Shaping a nanobody against Listeria PTS lactose/cellobiose transporter subunit IIA

How do you cover a helical surface where greasy side chains lie among acids, serines and histidines? A binder must shield the nonpolar parts from water without stranding polar groups that need partners. That is the problem posed by this site on the Listeria PTS lactose/cellobiose transporter subunit IIA.

Target sequence: MEGTELQSFKIISSAGDASSLFLKAVQHAEKSEFAEAEACIEQANQSLREAHHVQTSLIQEEANGSSKELSLLLIHAQDHLMNAFVYSDLVKSVLNLYKRLDEK

Starting nanobody (VHH): QVQLQESGGGLVQPGGSLRLSCAASGFTIDTGVMGWVRQAPGEGREWVSAINGKEGITYYADSVKGRFTIARDNVKNTLYLLMDSLKSDDTAVYYCARNERGKGMDIDDIDYWGQGTQVTVSS

A model of the two together, with the target as the first chain:
């Protein structure tokens, strides 16, 4: 049975992996390795979707009347998730900037 | 050519201790999720403990909290499970398991397994 601790571990791990892969994509773009950068973004988005799915389940269980205790681990998981979402929003723009630099 | 090789299992009396080792090759153990899964006779597999990426956040099943400790040595590329205060209910085959970066923790979706090491706790 999945408790909040396991759910928090899953979010931390999947969102952290997404953030790391988004950073790796930027590193590839800095070297004009755009195919590799896009592959990293796809992997990152897969990890982010997994983290988001776990978070959505937590929200749904709370809406259905299952009260969940807050913990530092769960709060830390939210930090990772939000961080990964920010990277997701920005990484494509960063890649496009590097592509435009190469065109000049 | 990912390889996981467990060692350290054996027969021990209740209240005893064991240290399991998992020597890893073909990847760096501070990536993805590494952990220990056990299977008792006639039962399904369950995660016992896991440790993630470079942050090193740990997870323990409720049944082993306070008794088991997961650790890793990045220089030796080796994962450990330190088992204290062993009970008969801990009797199982213990597997080292790895999921690559970007994967979940579903037992049915684990990328790599070791061969397993038997832990038997009996008086």
């Amino acid at each position: 049975m999945e408790g909040t601790e396991l759910q928090s571990f899953k979010i931390i791990s999947s969102a952290g992996d997404a953030s790391s892969l988004f950073l790796k994509a930027v590193q590839h773009a800095e070297k004009s390795e755009f195919a590799e950068a896009e592959a990293c973004i796809e992997q990152a988005n897969q990890s982010l979707r997994e983290a988001h799915h776990v978070q959505t389940s937590l929200i749904q269980e709370e809406a259905n009347g299952s009260s969940k205790e807050l913990s530092l681990l769960l709060i830390h998981a939210q930090d990772h998730l939000m961080n990964a979402f920010v990277y997701s929003d920005l990484v494509k723009s960063v890649l496009n900037l590097y592509k435009r630099l190469d065109e000049k | 050519q990912v390889q996981l090789q467990e060692s350290g299992g054996g027969l021990v009396q209740p209240g005893g201790s064991l240290r399991l080792s998992c020597a890893a090759s073909g990847f760096t153990i501070d990536t993805g999720v590494m952990g220990w899964v056990r299977q008792a006779p006639g039962e399904g597999r369950e995660w016992v403990s896991a440790i993630n990426g470079k942050e090193g956040i740990t997870y323990y099943a409720d049944s082993v909290k306070g008794r088991f400790t997961i650790a890793r040595d990045n220089v030796k590329n080796t994962l450990y499970l330190l088992m204290d205060s062993l009970k008969s209910d801990d009797t199982a085959v213990y597997y080292c398991a790895r999921n690559e970066r970007g994967k979940g923790m579903d037992i049915d979706d684990i990328d790599y397994w070791g061969q397993g090491t038997q832990v038997t706790v009996s008086s």

Every structure and binding verdict here comes from computation, not measurement. Residues are numbered sequentially along each chain, not by an antibody scheme. Each step makes one mutation in the parent sequence, meaning the best design so far.

1. Might N52→D, in the binder's CDR2 loop, be expected to weaken binding? Result: no, binding should be similar. An amide becomes an acid of nearly the same shape, but neither version settles into a reliable position on the target, so there are no contacts to compare. The parent sequence keeps N52.

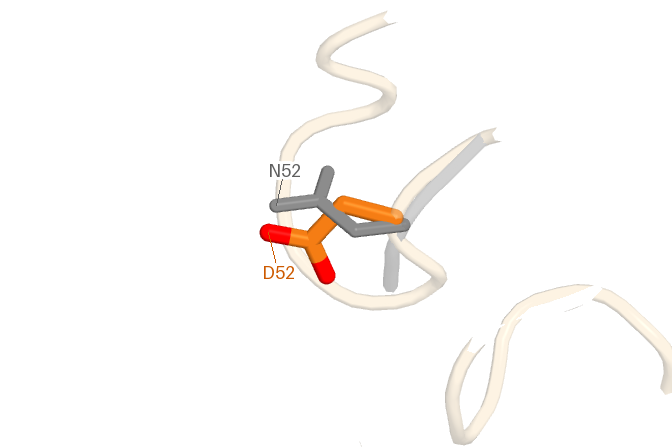
N52→D, with the old side chain gray and the new one orange; target residues, blue in close-ups, are too distant to be drawn here. Here and below, any dashes link polar atoms that lie close in one sampled model; a bond that most other predictions lack is treated as absent in the text.

2. What verdict describes the predicted effect of Y59→R in CDR2? Result: decline. An aromatic ring gives way to a flexible, positively charged chain. Losing a flat packing surface may matter, but with neither design placed reliably, contacts cannot confirm it. Y59 stays.

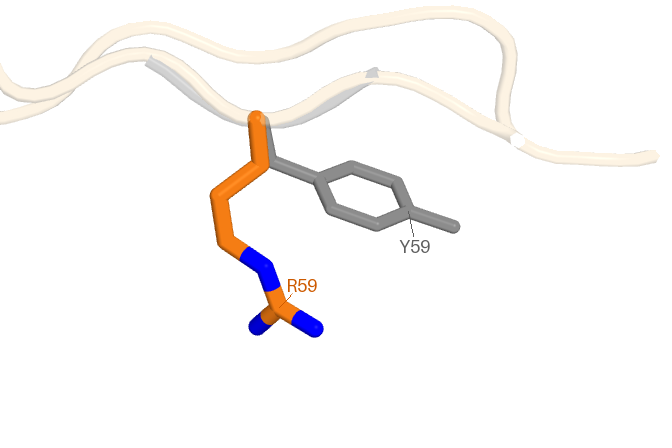
Y59→R, with no target residue near enough to draw.

3. Does G102→Y, in CDR3, enhance predicted affinity over the parent sequence? Result: no, it is comparable. Tyrosine adds a large ring and restricts a backbone that glycine leaves flexible, yet the binder's placement remains uncertain. The mutation is not kept.

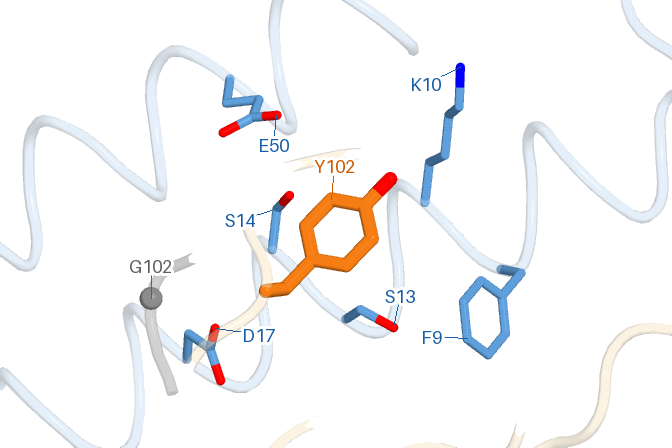
G102→Y, with target residues F9, K10, S13, S14, D17 and E50.

4. How does predicted affinity change with I57→A in CDR2? Result: it holds steady. Alanine removes most of a branched nonpolar side chain. Since neither version docks convincingly, this says little about what isoleucine might contribute to a formed interface. I57 remains.

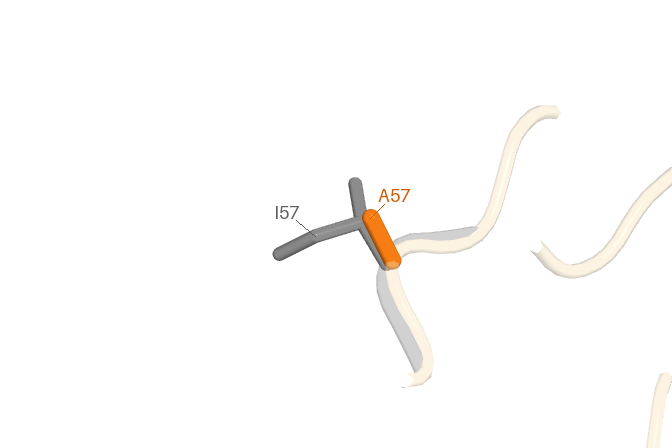
I57→A, with no target residue within drawing range.

5. Might Y59→H, in CDR2, be expected to bind more poorly? Result: no, binding should be similar. Histidine keeps a flat ring, which could be why it is tolerated where arginine is not, though there is still no dependable complex in which to check. The parent sequence is unchanged.

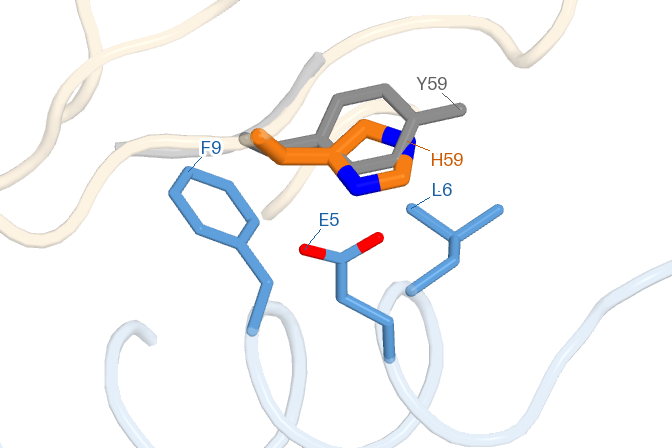
Y59→H, with target residues E5, L6 and F9.

6. What is the predicted consequence of R101→I in CDR3? Result: improvement. With arginine the binder has no well-defined placement; with isoleucine it gains one, and I101 rests against target D17. Arginine might seem the natural partner for an aspartate, but a compact nonpolar side chain apparently fits this stretch of helix better than a long, charged one. I101 joins the parent sequence.

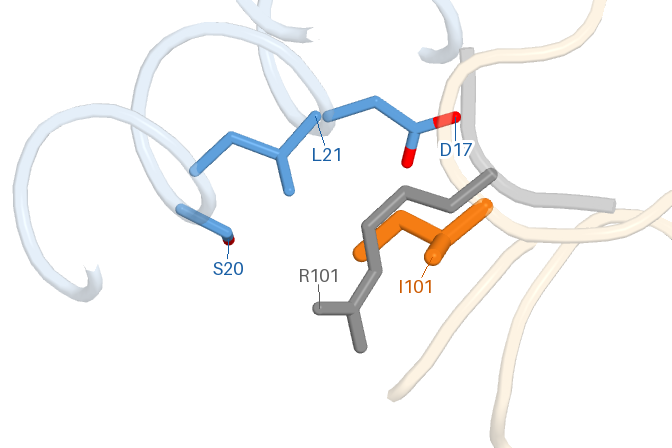
R101→I, with target residues D17, S20 and L21.

7. Does Y59→L, in CDR2, show higher predicted affinity than the new parent sequence? Result: no, it is comparable. Tyrosine lies against target E5, L6 and F9. Leucine keeps those contacts and adds target M1, while binder W47 also meets M1 and binder I101 reaches target L21. A nonpolar chain seems able to replace the ring, but the extra contacts bring no clear gain, so Y59 stays.

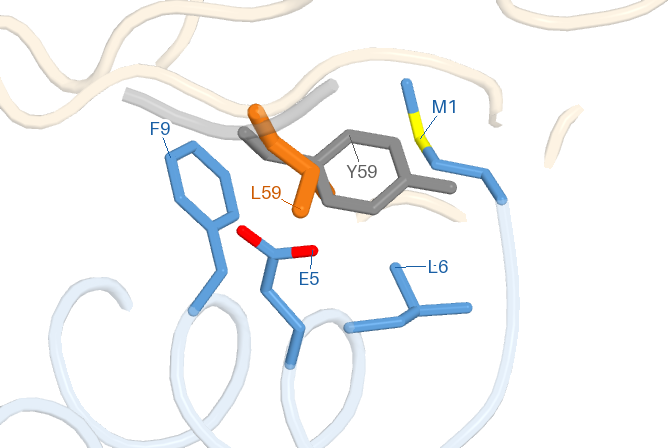
Y59→L, with target residues M1, E5, L6 and F9.

8. What happens to predicted affinity with E55→R in CDR2? Result: it falls sharply. The glutamate hydrogen-bonds to target H76 and H80 and leans on H76; with arginine, the complex is no longer reliably defined. A carboxylate accepts hydrogen bonds from histidine rings, whereas arginine is a longer donor of opposite charge, so the mutation probably removes an anchor. E55 is retained.

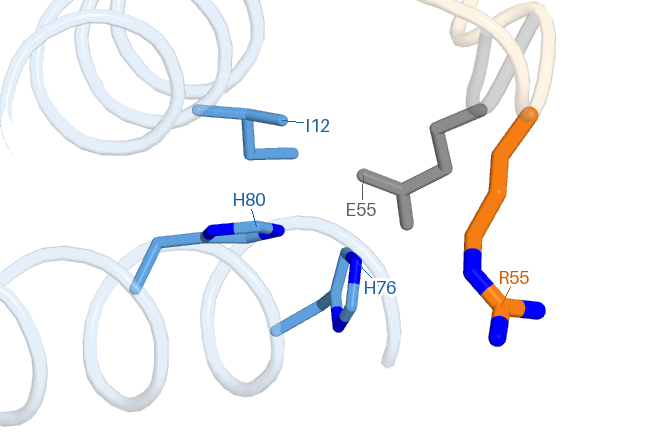
E55→R, with target residues I12, H76 and H80.

9. Should M105→F, in CDR3, be expected to impair binding? Result: no, similar binding is predicted. Methionine sits against target F9 and K10, and phenylalanine touches these along with L6. Either hydrophobic side chain appears to cover this patch adequately, and the parent sequence keeps M105.

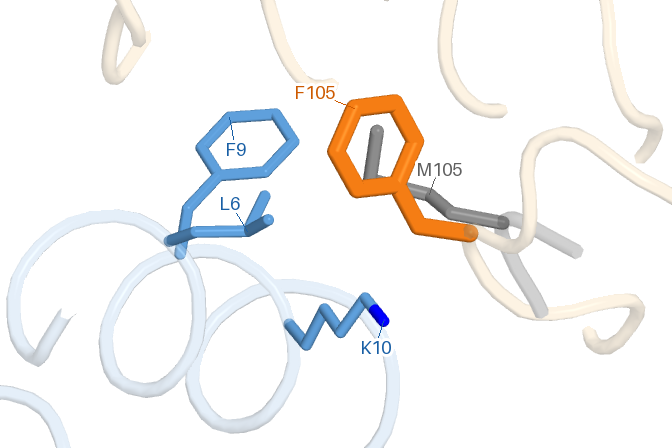
M105→F, with target residues L6, F9 and K10.

10. Which word sums up the predicted effect of A50→D in CDR2? Result: decline, and a large one. Alanine's methyl group touches target F9, while the aspartate variant has no trustworthy placement. Pressing a carboxylate against a phenyl ring would strip away its water without supplying a polar partner, a likely reason for the loss. A50 stays.

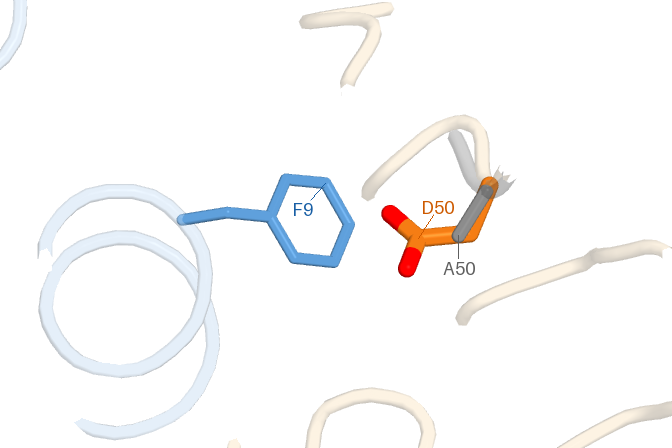
A50→D, with target residue F9.

11. Does A50→W, at the same position, enhance predicted affinity? Result: no, it is diminished. Tryptophan could in principle stack on target F9, yet alanine's small contact gives way to an uncertain complex. The double ring is probably too bulky or rigid for the space available, and it is not carried forward.

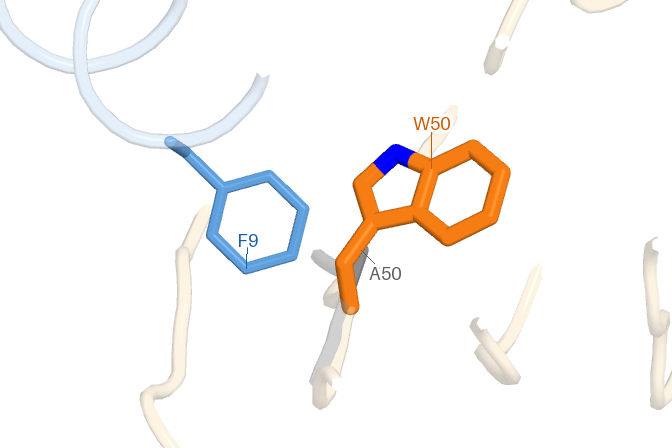
A50→W, with target residue F9.

12. How does predicted affinity respond to I101→E in CDR3? Result: it falls. Isoleucine packs against target D17, and with glutamate the binder no longer docks convincingly. Repulsion between the acids is plausible, but arginine also fares worse than isoleucine here, so charge of either sign may be unwelcome. I101 remains.

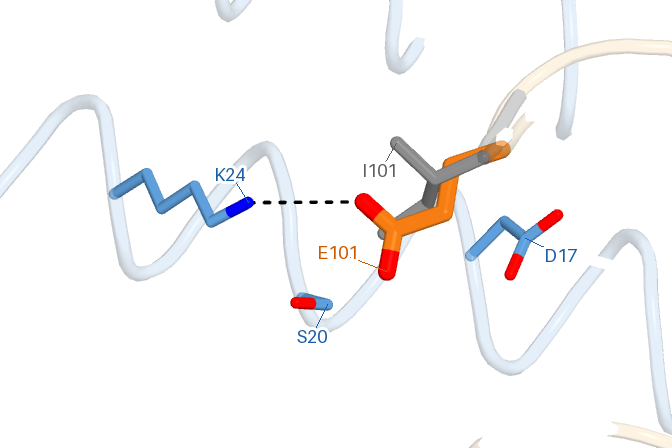
I101→E, with target residues D17, S20 and K24.

13. Might K54→N, in CDR2, be expected to bind more poorly? Result: no, it should bind better. Neither lysine nor asparagine keeps a consistent contact with the target, so contacts do not explain the gain. Removing a positive charge beside binder E55, or altering the loop's preferred shape, might help indirectly. N54 enters the parent sequence alongside I101.

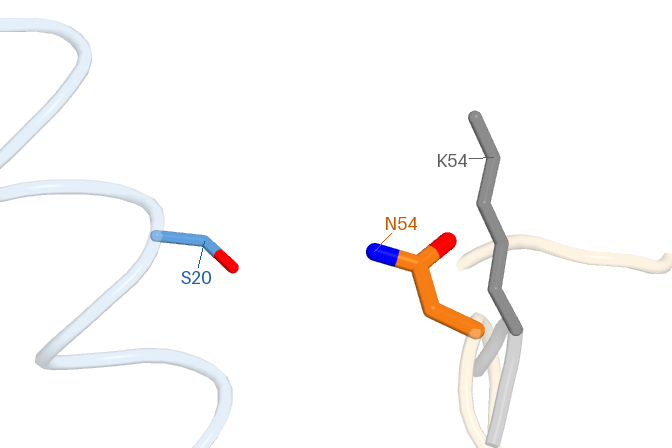
K54→N, with target residue S20.

14. What effect is K103→G in CDR3 predicted to have? Result: none. Lysine only grazes target D17 and E50, and glycine just brushes E50. Elsewhere, binder D106 gains a salt bridge to target K10 but approaches the like-charged E2, while binder I57 loses contact with target F9 and binder M105 with target L6. These shifts may offset one another. K103 seems dispensable, but it stays.

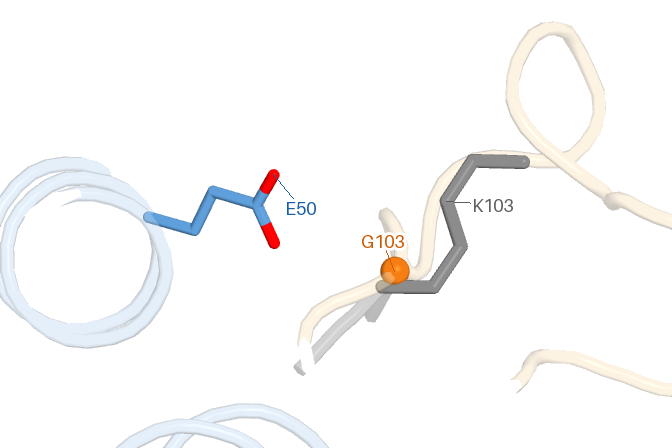
K103→G, with target residue E50.

15. Does Y59→F, in CDR2, raise predicted affinity above that of the parent sequence? Result: no, it is comparable. Both rings lie against target E5, L6 and F9. They differ only by tyrosine's hydroxyl, which therefore appears to add little, in keeping with the tolerance for leucine. Y59 is kept.

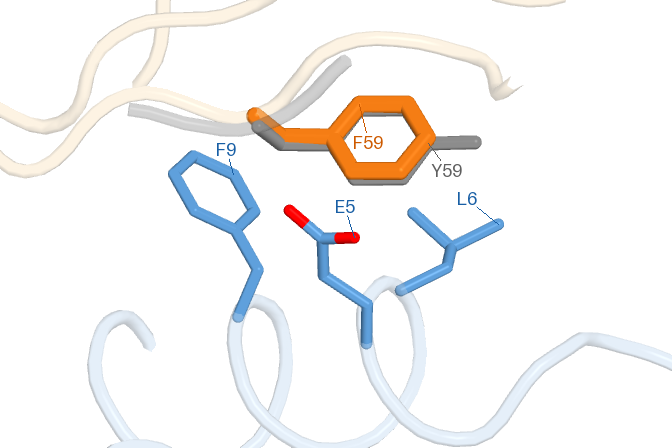
Y59→F, with target residues E5, L6 and F9.

16. What change in predicted affinity follows I101→N in CDR3? Result: it falls steeply. The packing against target D17 gives way to a complex with no dependable arrangement. Asparagine is neutral and not far from isoleucine in size, so avoiding charge is evidently not enough. Taken with arginine and glutamate, this suggests a need for nonpolar surface. I101 stays.

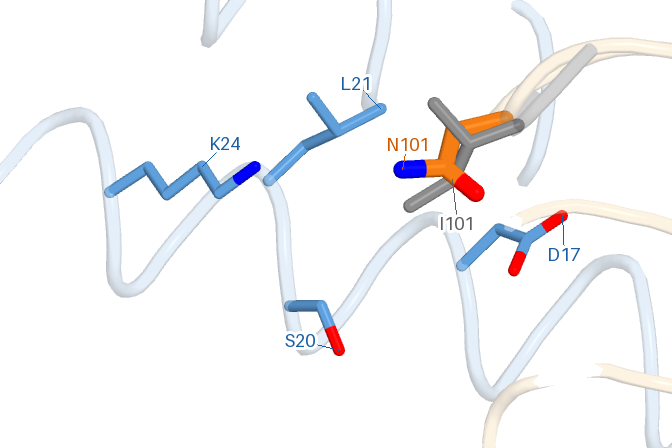
I101→N, with target residues D17, S20, L21 and K24.

17. Might G104→Q, in CDR3, be expected to weaken binding? Result: yes, poorer binding is expected. Glycine skims target S14 and E50, whereas glutamine packs against E50 and hydrogen-bonds to it. Binder D106, I57 and M105 gain and lose the same contacts as in step 14, where there is no net cost, so the contacts alone do not explain the decline. Perhaps the loop needs glycine's small size or flexibility here. G104 remains.

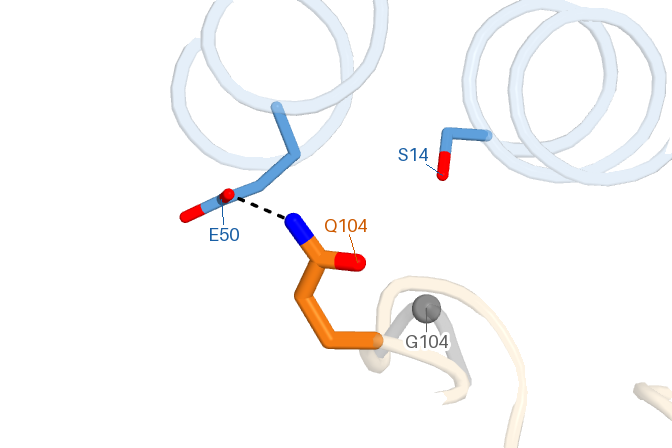
G104→Q, with target residues S14 and E50.

18. What verdict captures the predicted effect of N52→L in CDR2? Result: decline, by a wide margin. Asparagine touches target F9 and hydrogen-bonds to S13, while the leucine variant cannot be placed with confidence. Leucine's side chain is unable to make that bond, which probably matters. Aspartate can accept one, although its neutral outcome in step 1 comes from a poorly placed parent sequence and is weak evidence. N52 is retained.

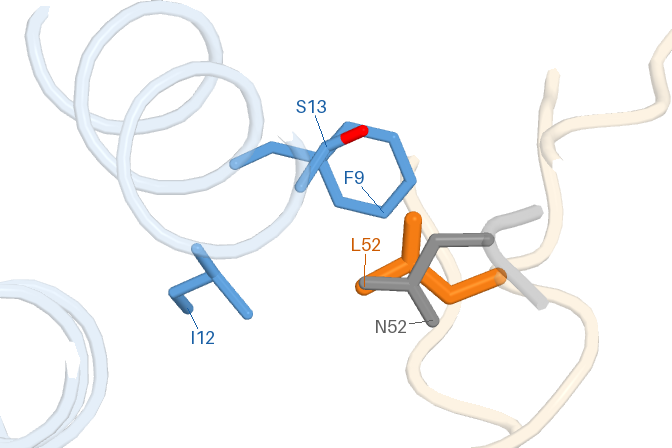
N52→L, with target residues F9, I12 and S13.

19. Does A50→L, in CDR2, enhance predicted affinity over the parent sequence? Result: yes, it is enhanced. Like alanine, leucine rests on target F9. The gain comes even though binder G102 loses a backbone hydrogen bond to target D17 and binder M105 parts from target L6 and F9. Leucine plausibly fills the space beside the ring more fully than alanine, without aspartate's charge or tryptophan's bulk. L50 is carried forward.

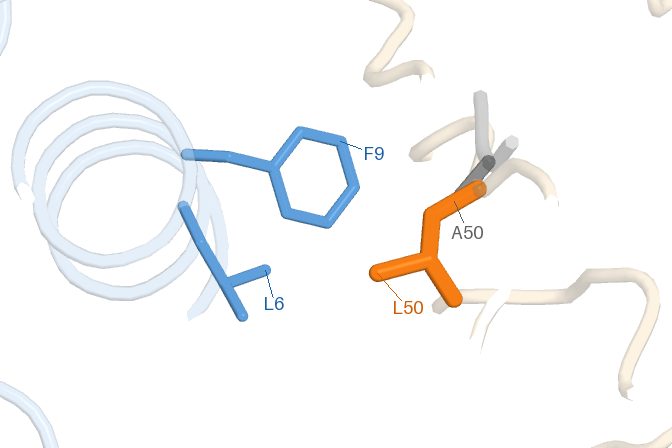
A50→L, with target residues L6 and F9.

The best design overall is A50→L/K54→N/R101→I. It is predicted to bind far better than the start, and its interface is modelled with moderate confidence.

Final sequence: QVQLQESGGGLVQPGGSLRLSCAASGFTIDTGVMGWVRQAPGEGREWVSLINGNEGITYYADSVKGRFTIARDNVKNTLYLLMDSLKSDDTAVYYCARNEIGKGMDIDDIDYWGQGTQVTVSS

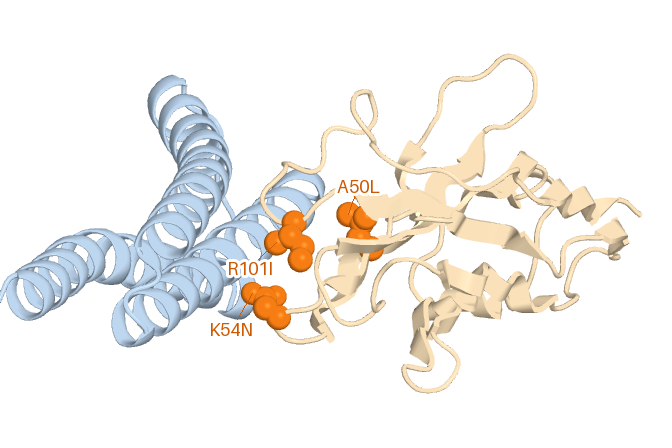
The whole final complex, with the target pale blue, the binder pale orange and the side chains that differ from the start as orange spheres.

What, then, does this target want? The predictions favor a mostly nonpolar cradle around target F9, formed by binder V33, L50, N52, I57 and Y59. Position 50 does best with a medium-sized aliphatic side chain. Position 59, which also covers target E5 and L6, accepts tyrosine, phenylalanine or leucine. In CDR3, the preferred residue at 101 is isoleucine, whose side chain lies against target D17 while its backbone hydrogen-bonds to target Q43.

The predictions also favor specific polar partners: binder N52 for target S13, and binder E55 for target H76 and H80. Asparagine is preferred to lysine at 54, for reasons the contacts leave open. In the binder's framework, K65 forms a salt bridge with target E5 and D62 sits near that same acid, though neither position is tested.

The choices to avoid, by these predictions, are an acid or a very large ring at 50, leucine at 52, arginine at 55 or 59, a charged or polar side chain at 101, and glutamine in place of glycine at 104. Extra contacts alone do not ensure better modelled binding; the favored side chains match their surroundings in both size and polarity.